The target was the phosphocarrier protein HPr from the Terrabacteria group.

Target sequence: MLSQEVVIRNRSGLHARPAACFVEEAKRFQCDLSIDLEGRKGNCKSVISLLKLGINAGATVRIEAAGCDEEAALSGLIAVLNRLTANEGES

Starting nanobody, numbered sequentially like the target: EVQLLESGGGEVQPGGSLRLSCAASGFTVSSSFMSWYRQAPGKQREWVSTIDPSGSTYYAESVKGRFTISRDNAKNTLYLQMSSLRAEDTAVYYCAKFDFSPGMTPGEPLDYWGQGTLVTVKP

Every structure and effect described here was computationally predicted rather than measured.

The first step put F100R and E108Y into the binder's CDR3, and engagement with the target was predicted to be roughly preserved. Phe100 had rested against the target's Ala20 and Val47, whereas arginine only grazed Ala20 and Glu24. Tyr108 reached the target's Arg17, where the glutamate had made no lasting contact. A loss and a gain may have cancelled, and the starting design remained the running best.

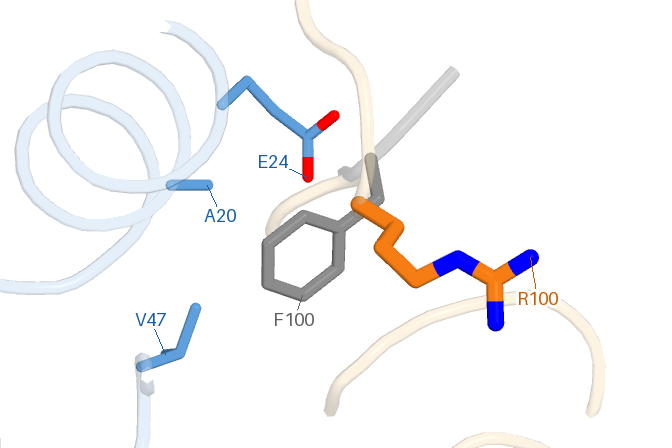
F100R beside the target's Ala20, Glu24 and Val47, with the old side chain gray, the new one orange and target residues blue. The close-ups each come from a single predicted structure, whose polar contacts are dashed; some don't hold up in repeat predictions, and the text doesn't count them.

Carrying Y58S and D111E, the binder formed a far weaker predicted interaction than the running best. Tyr58 in CDR2 had lain against the target's Ile48, and Asp111 in CDR3 against its Ala16. The variant could not be placed reliably, so its contacts were unknown. Stripping an aromatic ring from an isoleucine was a plausible cost, though the longer acid may also have mattered.

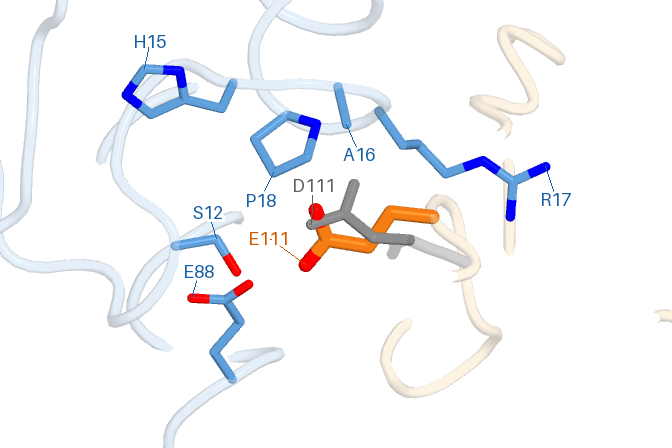
D111E, overlaid on the earlier pose, near the target's His15, Ala16, Arg17 and Glu88.

The variant with Y59F and P106Y was expected to bind about as tightly as the running best, and was not kept. Binder residue 59 skimmed the target's Lys52 with or without its hydroxyl. Pro106 had touched the target's Asn87, while tyrosine also covered Cys21, Arg83 and Leu84 and added a backbone hydrogen bond to Asn87. The binder's Asp99 lost its backbone bond to the target's Arg17, perhaps offsetting the broader footprint.

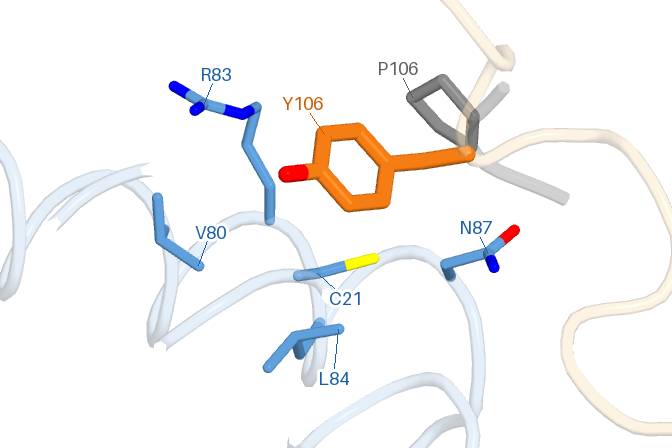
P106Y among the target's Cys21, Arg83, Leu84 and Asn87.

F100V with M104W appeared inconsequential for predicted binding, and both were set aside. The short valine gave up the phenylalanine's contacts with the target's Ala20 and Val47. Met104 had leaned on the target's Arg17 and Cys21, and tryptophan kept Cys21 while reaching Leu84 and Asn87. Its larger nonpolar surface may have made up for the smaller residue at 100.

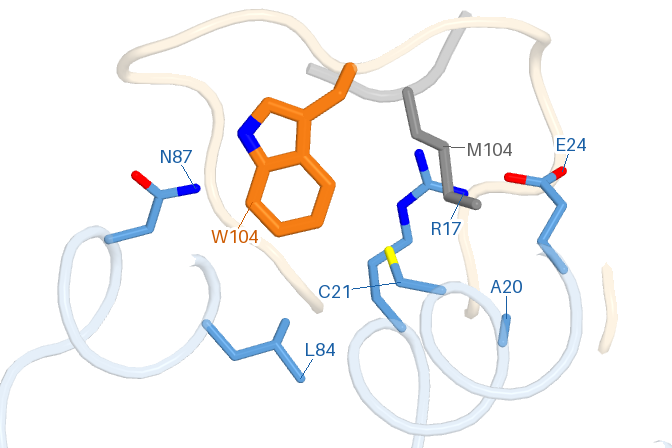
M104W with the target's Arg17, Cys21, Leu84 and Asn87.

When the binder took on F98Y and L110A, its computed engagement was severely impaired. Phe98 had sat against the target's Ala16 and Leu51, and Leu110 against Arg17, Pro18 and Glu88. No trustworthy arrangement emerged for the variant. A hydroxyl in a nonpolar site and the loss of leucine's bulk were both reasonable suspects.

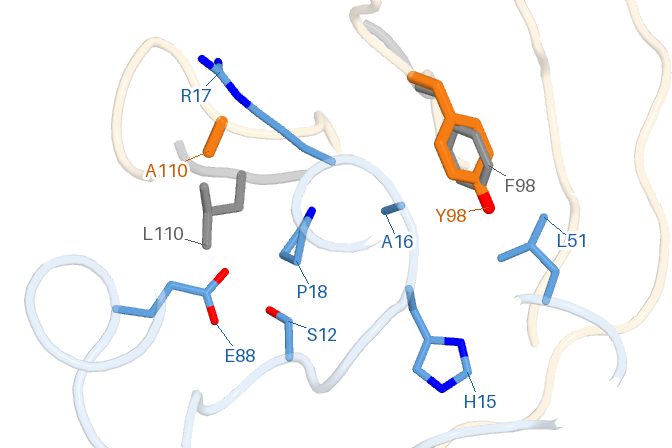
F98Y and L110A near the target's Ala16, Arg17, Pro18, Leu51 and Glu88.

With F100Y and D111M, the modelled interaction was much weaker than that of the running best. The original residues had met the target's Ala20 and Val47, and its Ala16, respectively. Tyrosine added a polar tip, and methionine replaced a short acid with a longer, neutral chain, but the complex was too uncertain to show what either did.

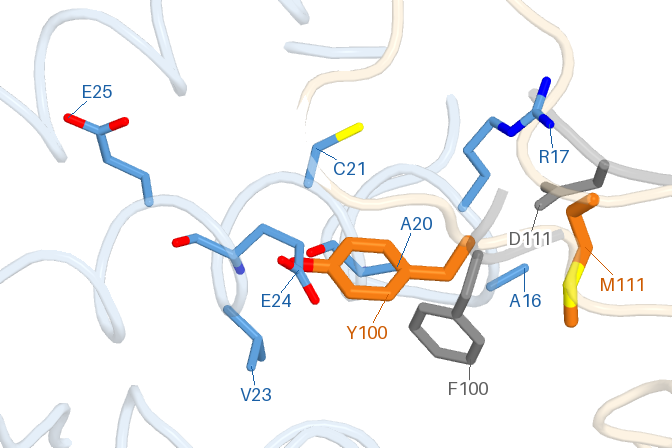
F100Y and D111M, superposed on the earlier pose, by the target's Ala16, Arg17, Ala20 and Glu24.

The S101Y and G107S variant was predicted to bind more tightly, and it became the running best. Ser101 had made no stable contact, whereas tyrosine was long enough to hydrogen-bond to the target's Arg17. Binder residue 107 only brushed the target's Asn87 before and after. Nearby, the binder's Met104 gained the target's Glu24 and its Pro106 gained Arg83 and Leu84, although its Asp99 lost the backbone bond to Arg17. This suggested that CDR3 had settled more fully onto the helices, to which either mutation could have contributed.

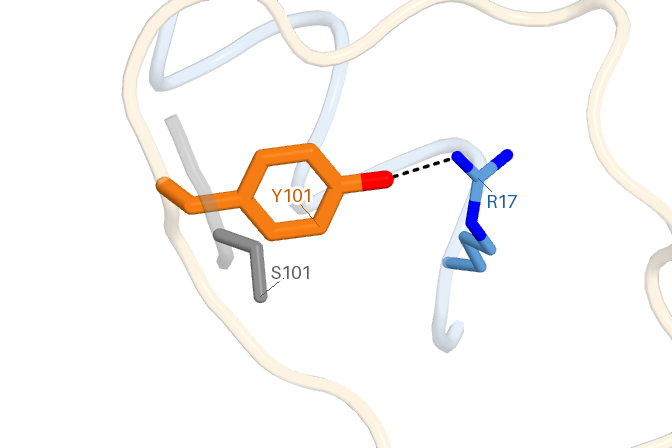
S101Y and the target's Arg17, with the old binder laid onto the new pose.

On that background, P102T with S107R appeared detrimental to predicted binding. Pro102 and Ser107 had made only glancing contact with the target's Glu24 and Asn87, and their replacements made none that persisted. The larger change was at the binder's Met104, which came away from the target's Arg17, Ala20 and Glu24. The mutated positions may have mattered mainly by shaping the loop around that methionine.

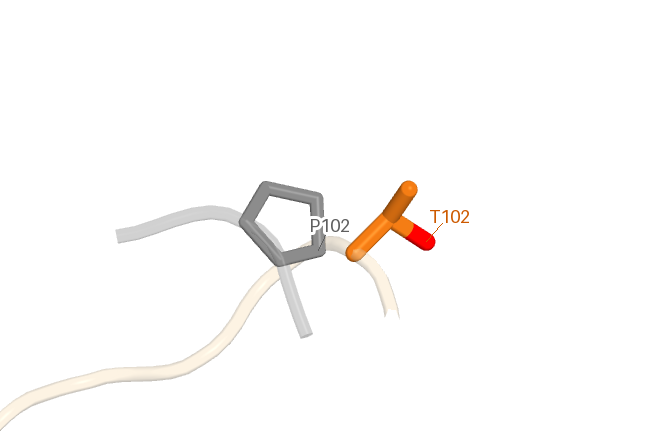
P102T, with the old binder fitted to the new pose and no target residue close enough to draw.

Once the binder took on F100R and Y101F, its engagement was predicted to suffer. By now Phe100 covered the target's Ala20, Val23, Glu24 and Val47, and arginine merely skirted Glu24 despite their opposite charges. Phe101 lacked the hydroxyl for the hydrogen bond to the target's Arg17. Both losses were plausible causes, but F100R had been tolerated alongside E108Y, so it could not be blamed alone.

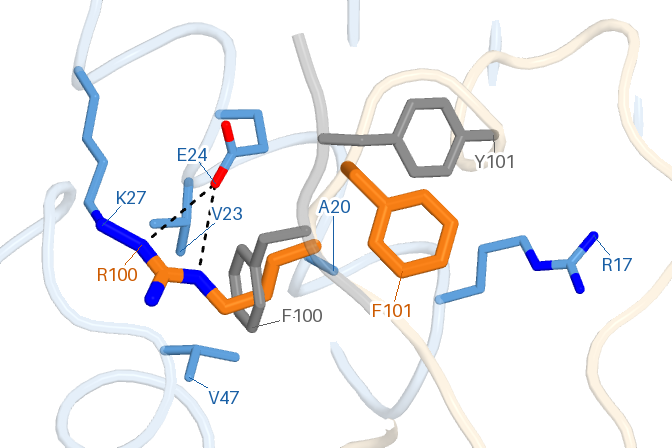
F100R and Y101F with the target's Arg17, Ala20, Val23, Glu24 and Val47.

Bearing F98M and D99W, the binder made a weaker computed interaction than the running best. Phe98 had spanned the target's Ala16 and Val47, and methionine retained only Ala16. Asp99 had scarcely reached the target's Ala20, while tryptophan lay against Arg17. That new contact apparently could not repay the lost ring at 98, or the binder's Met104 slipping off the target's Glu24.

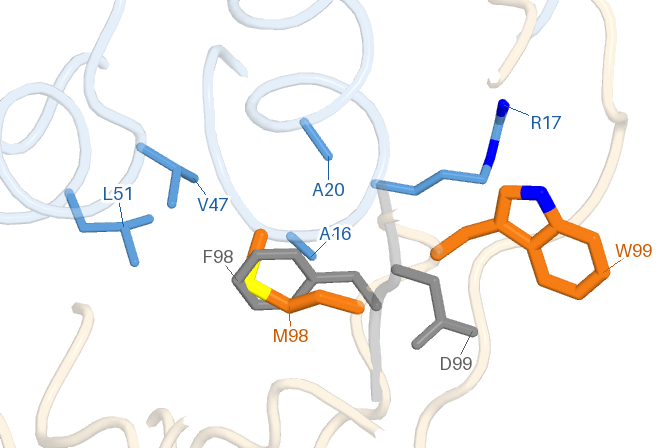
F98M and D99W beside the target's Ala16, Arg17, Ala20 and Val47.

The F100L and P109L variant was expected to bind far more tightly, and it took over as the running best. Leu100 met the same target residues as phenylalanine had, Ala20, Val23, Glu24 and Val47, and residue 109 still only grazed Arg17. The binder's Phe98, however, gained the target's Ala20 and Leu51. A smaller hydrophobe at 100, or a backbone freed of proline at 109, may have let that ring seat better. The improvement came even though the binder's Gln44 lost a hydrogen bond to the target's Asn56 and its Asp111 now lay near the like-charged Glu88.

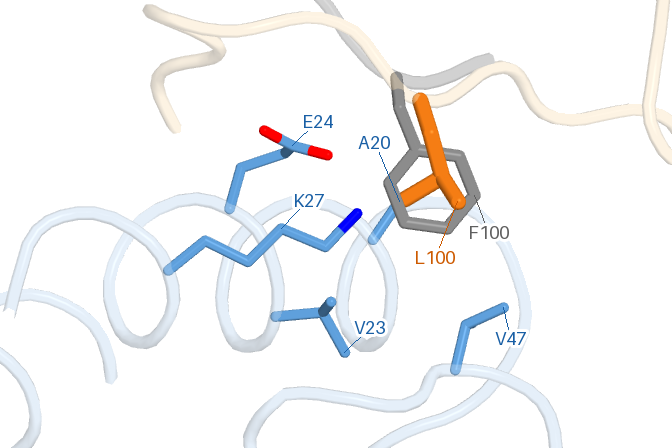
F100L against the target's Ala20, Val23, Glu24 and Val47.

Adding Y58R and L109F appeared highly detrimental to modelled binding. Tyr58 had covered the target's Ile48, and Leu109 had been at the fringe of Arg17. With no dependable placement for the variant, the cause stayed open. Arginine was probably a poor partner for isoleucine, and a rigid ring at 109 might have crowded the loop.

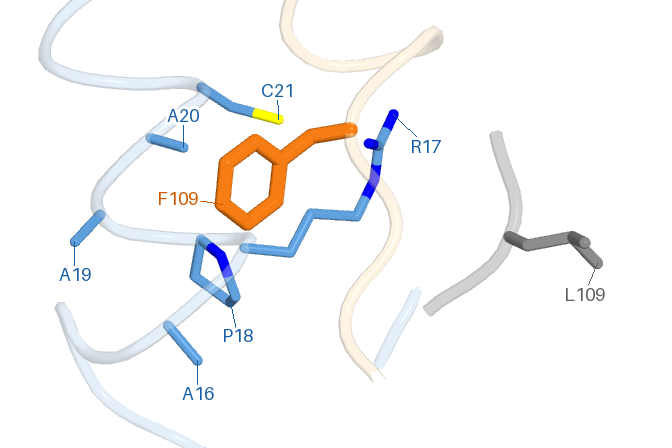
L109F, overlaid on the earlier pose, near the target's Ala16, Arg17, Pro18 and Ala20.

When the binder acquired Y101G and D111F, its predicted engagement fell sharply. Tyr101 by then touched the target's Arg17 and Glu24 only lightly, and glycine kept just the slight contact with Glu24. Phe111 removed the acid near the target's Glu88 and settled on Ala16 and Arg17, but the binder's Phe98 lost Ala16 and Ala20. The new ring may have displaced Phe98, or glycine may have loosened the loop.

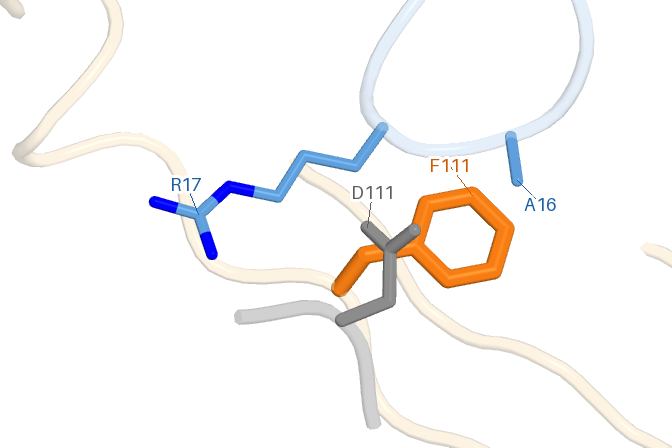
D111F by the target's Ala16 and Arg17, with the old binder superposed on the new pose.

Carrying L100F and P102N, the binder formed a much weaker predicted interaction than the running best. The restored phenylalanine kept the target's Ala20 and Val47 but not Val23 or Glu24, while residue 102 stayed at the edge of Glu24. The binder's Phe98, Met104 and Pro106 lost the target's Leu51, Arg17 and Leu84, respectively. Since Leu109 was still present, this supported a role for Leu100, although removing Pro102 could also have done the damage.

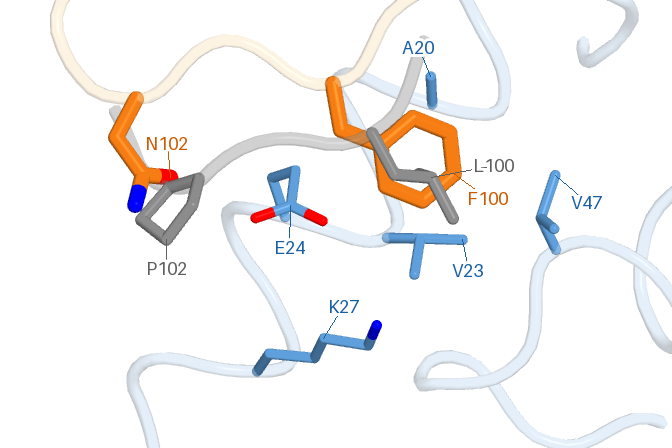
L100F and P102N with the target's Ala20, Val23, Glu24 and Val47.

The F98V and D111W variant was expected to bind far less tightly than the running best. Phe98 had been touching the target's Ala16, Arg17, Ala20, Val47 and Leu51, while Asp111 sat close to Glu88. The variant had no well-defined binding position. Valine seemed too small to fill the ring's place, and tryptophan may have been too bulky for the aspartate's.

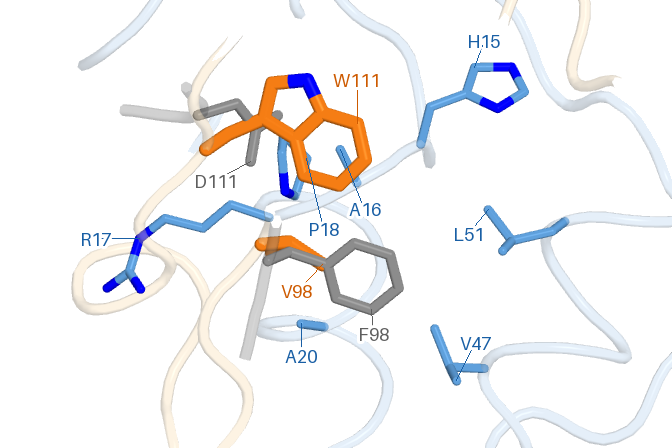
F98V and D111W, laid onto the earlier pose, among the target's Ala16, Arg17, Ala20, Val47 and Leu51.

L100Y with L109T appeared strongly detrimental to computed binding. Tyr100 gave up leucine's contact with the target's Val23 but hydrogen-bonded to Glu24 and Lys27, and Thr109 met Arg17 more closely than leucine had. Meanwhile the binder's Phe98 lost the target's Leu51, and its Glu108 lost a salt bridge to Arg17. Hydrogen bonds to surface charges compete with water, so the new ones may have been worth less than the contacts lost.

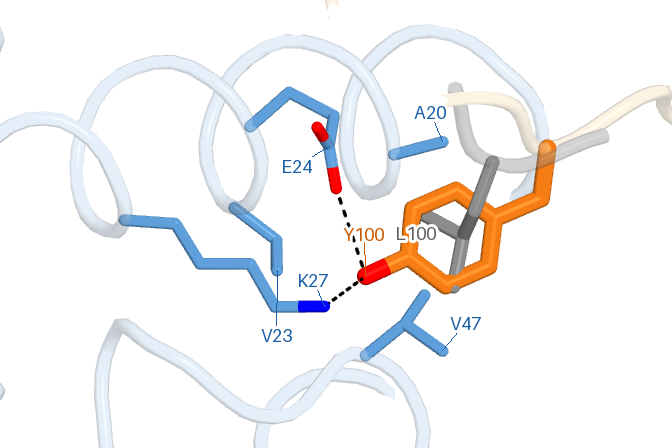
L100Y beside the target's Val23, Glu24, Lys27 and Val47.

The best design overall carried F100L, S101Y, G107S and P109L. Its interface was confidently modelled, and it was predicted to bind far better than the starting nanobody.

Final sequence: EVQLLESGGGEVQPGGSLRLSCAASGFTVSSSFMSWYRQAPGKQREWVSTIDPSGSTYYAESVKGRFTISRDNAKNTLYLQMSSLRAEDTAVYYCAKFDLYPGMTPSELLDYWGQGTLVTVKP

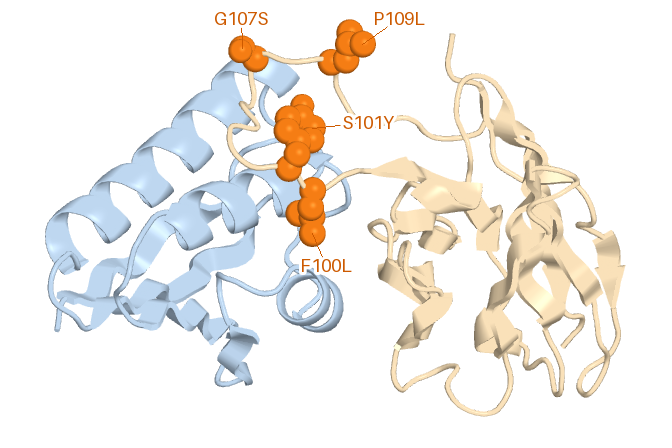
The whole final complex, with the target pale blue, the binder pale orange and the side chains changed from the start as orange spheres.

The predictions favored a binder that laid well-fitted nonpolar side chains across HPr's helices. At the center were a phenylalanine at 98, spanning the target's Ala16, Arg17, Ala20, Val47 and Leu51, and a leucine at 100, over Ala20, Val23, Glu24 and Val47. The binder's Met104 and Pro106 extended that cover toward the target's Cys21 and Leu84, and its acidic Glu108 paired with Arg17. Outside CDR3, the binder's Phe33, Trp47, Thr50 and Tyr58 covered the target's Val47, Ile48, Leu51 and Lys52, while its Tyr37 and Gln44 hydrogen-bonded to the target's backbone. Tyr101, Ser107 and Leu109 belonged to the favored loop despite little direct contact, possibly by setting its shape.

The predictions disfavored designs that replaced the binder's Phe98, Tyr58 or Pro102, put an aromatic ring in place of Leu100, or enlarged Asp111, even though that acid lay near the target's Glu88. Because every mutation came with a partner, these preferences remained inferences. Across the steps, extra contacts and hydrogen bonds seemed to count for little whenever they came at the expense of the packing around Phe98.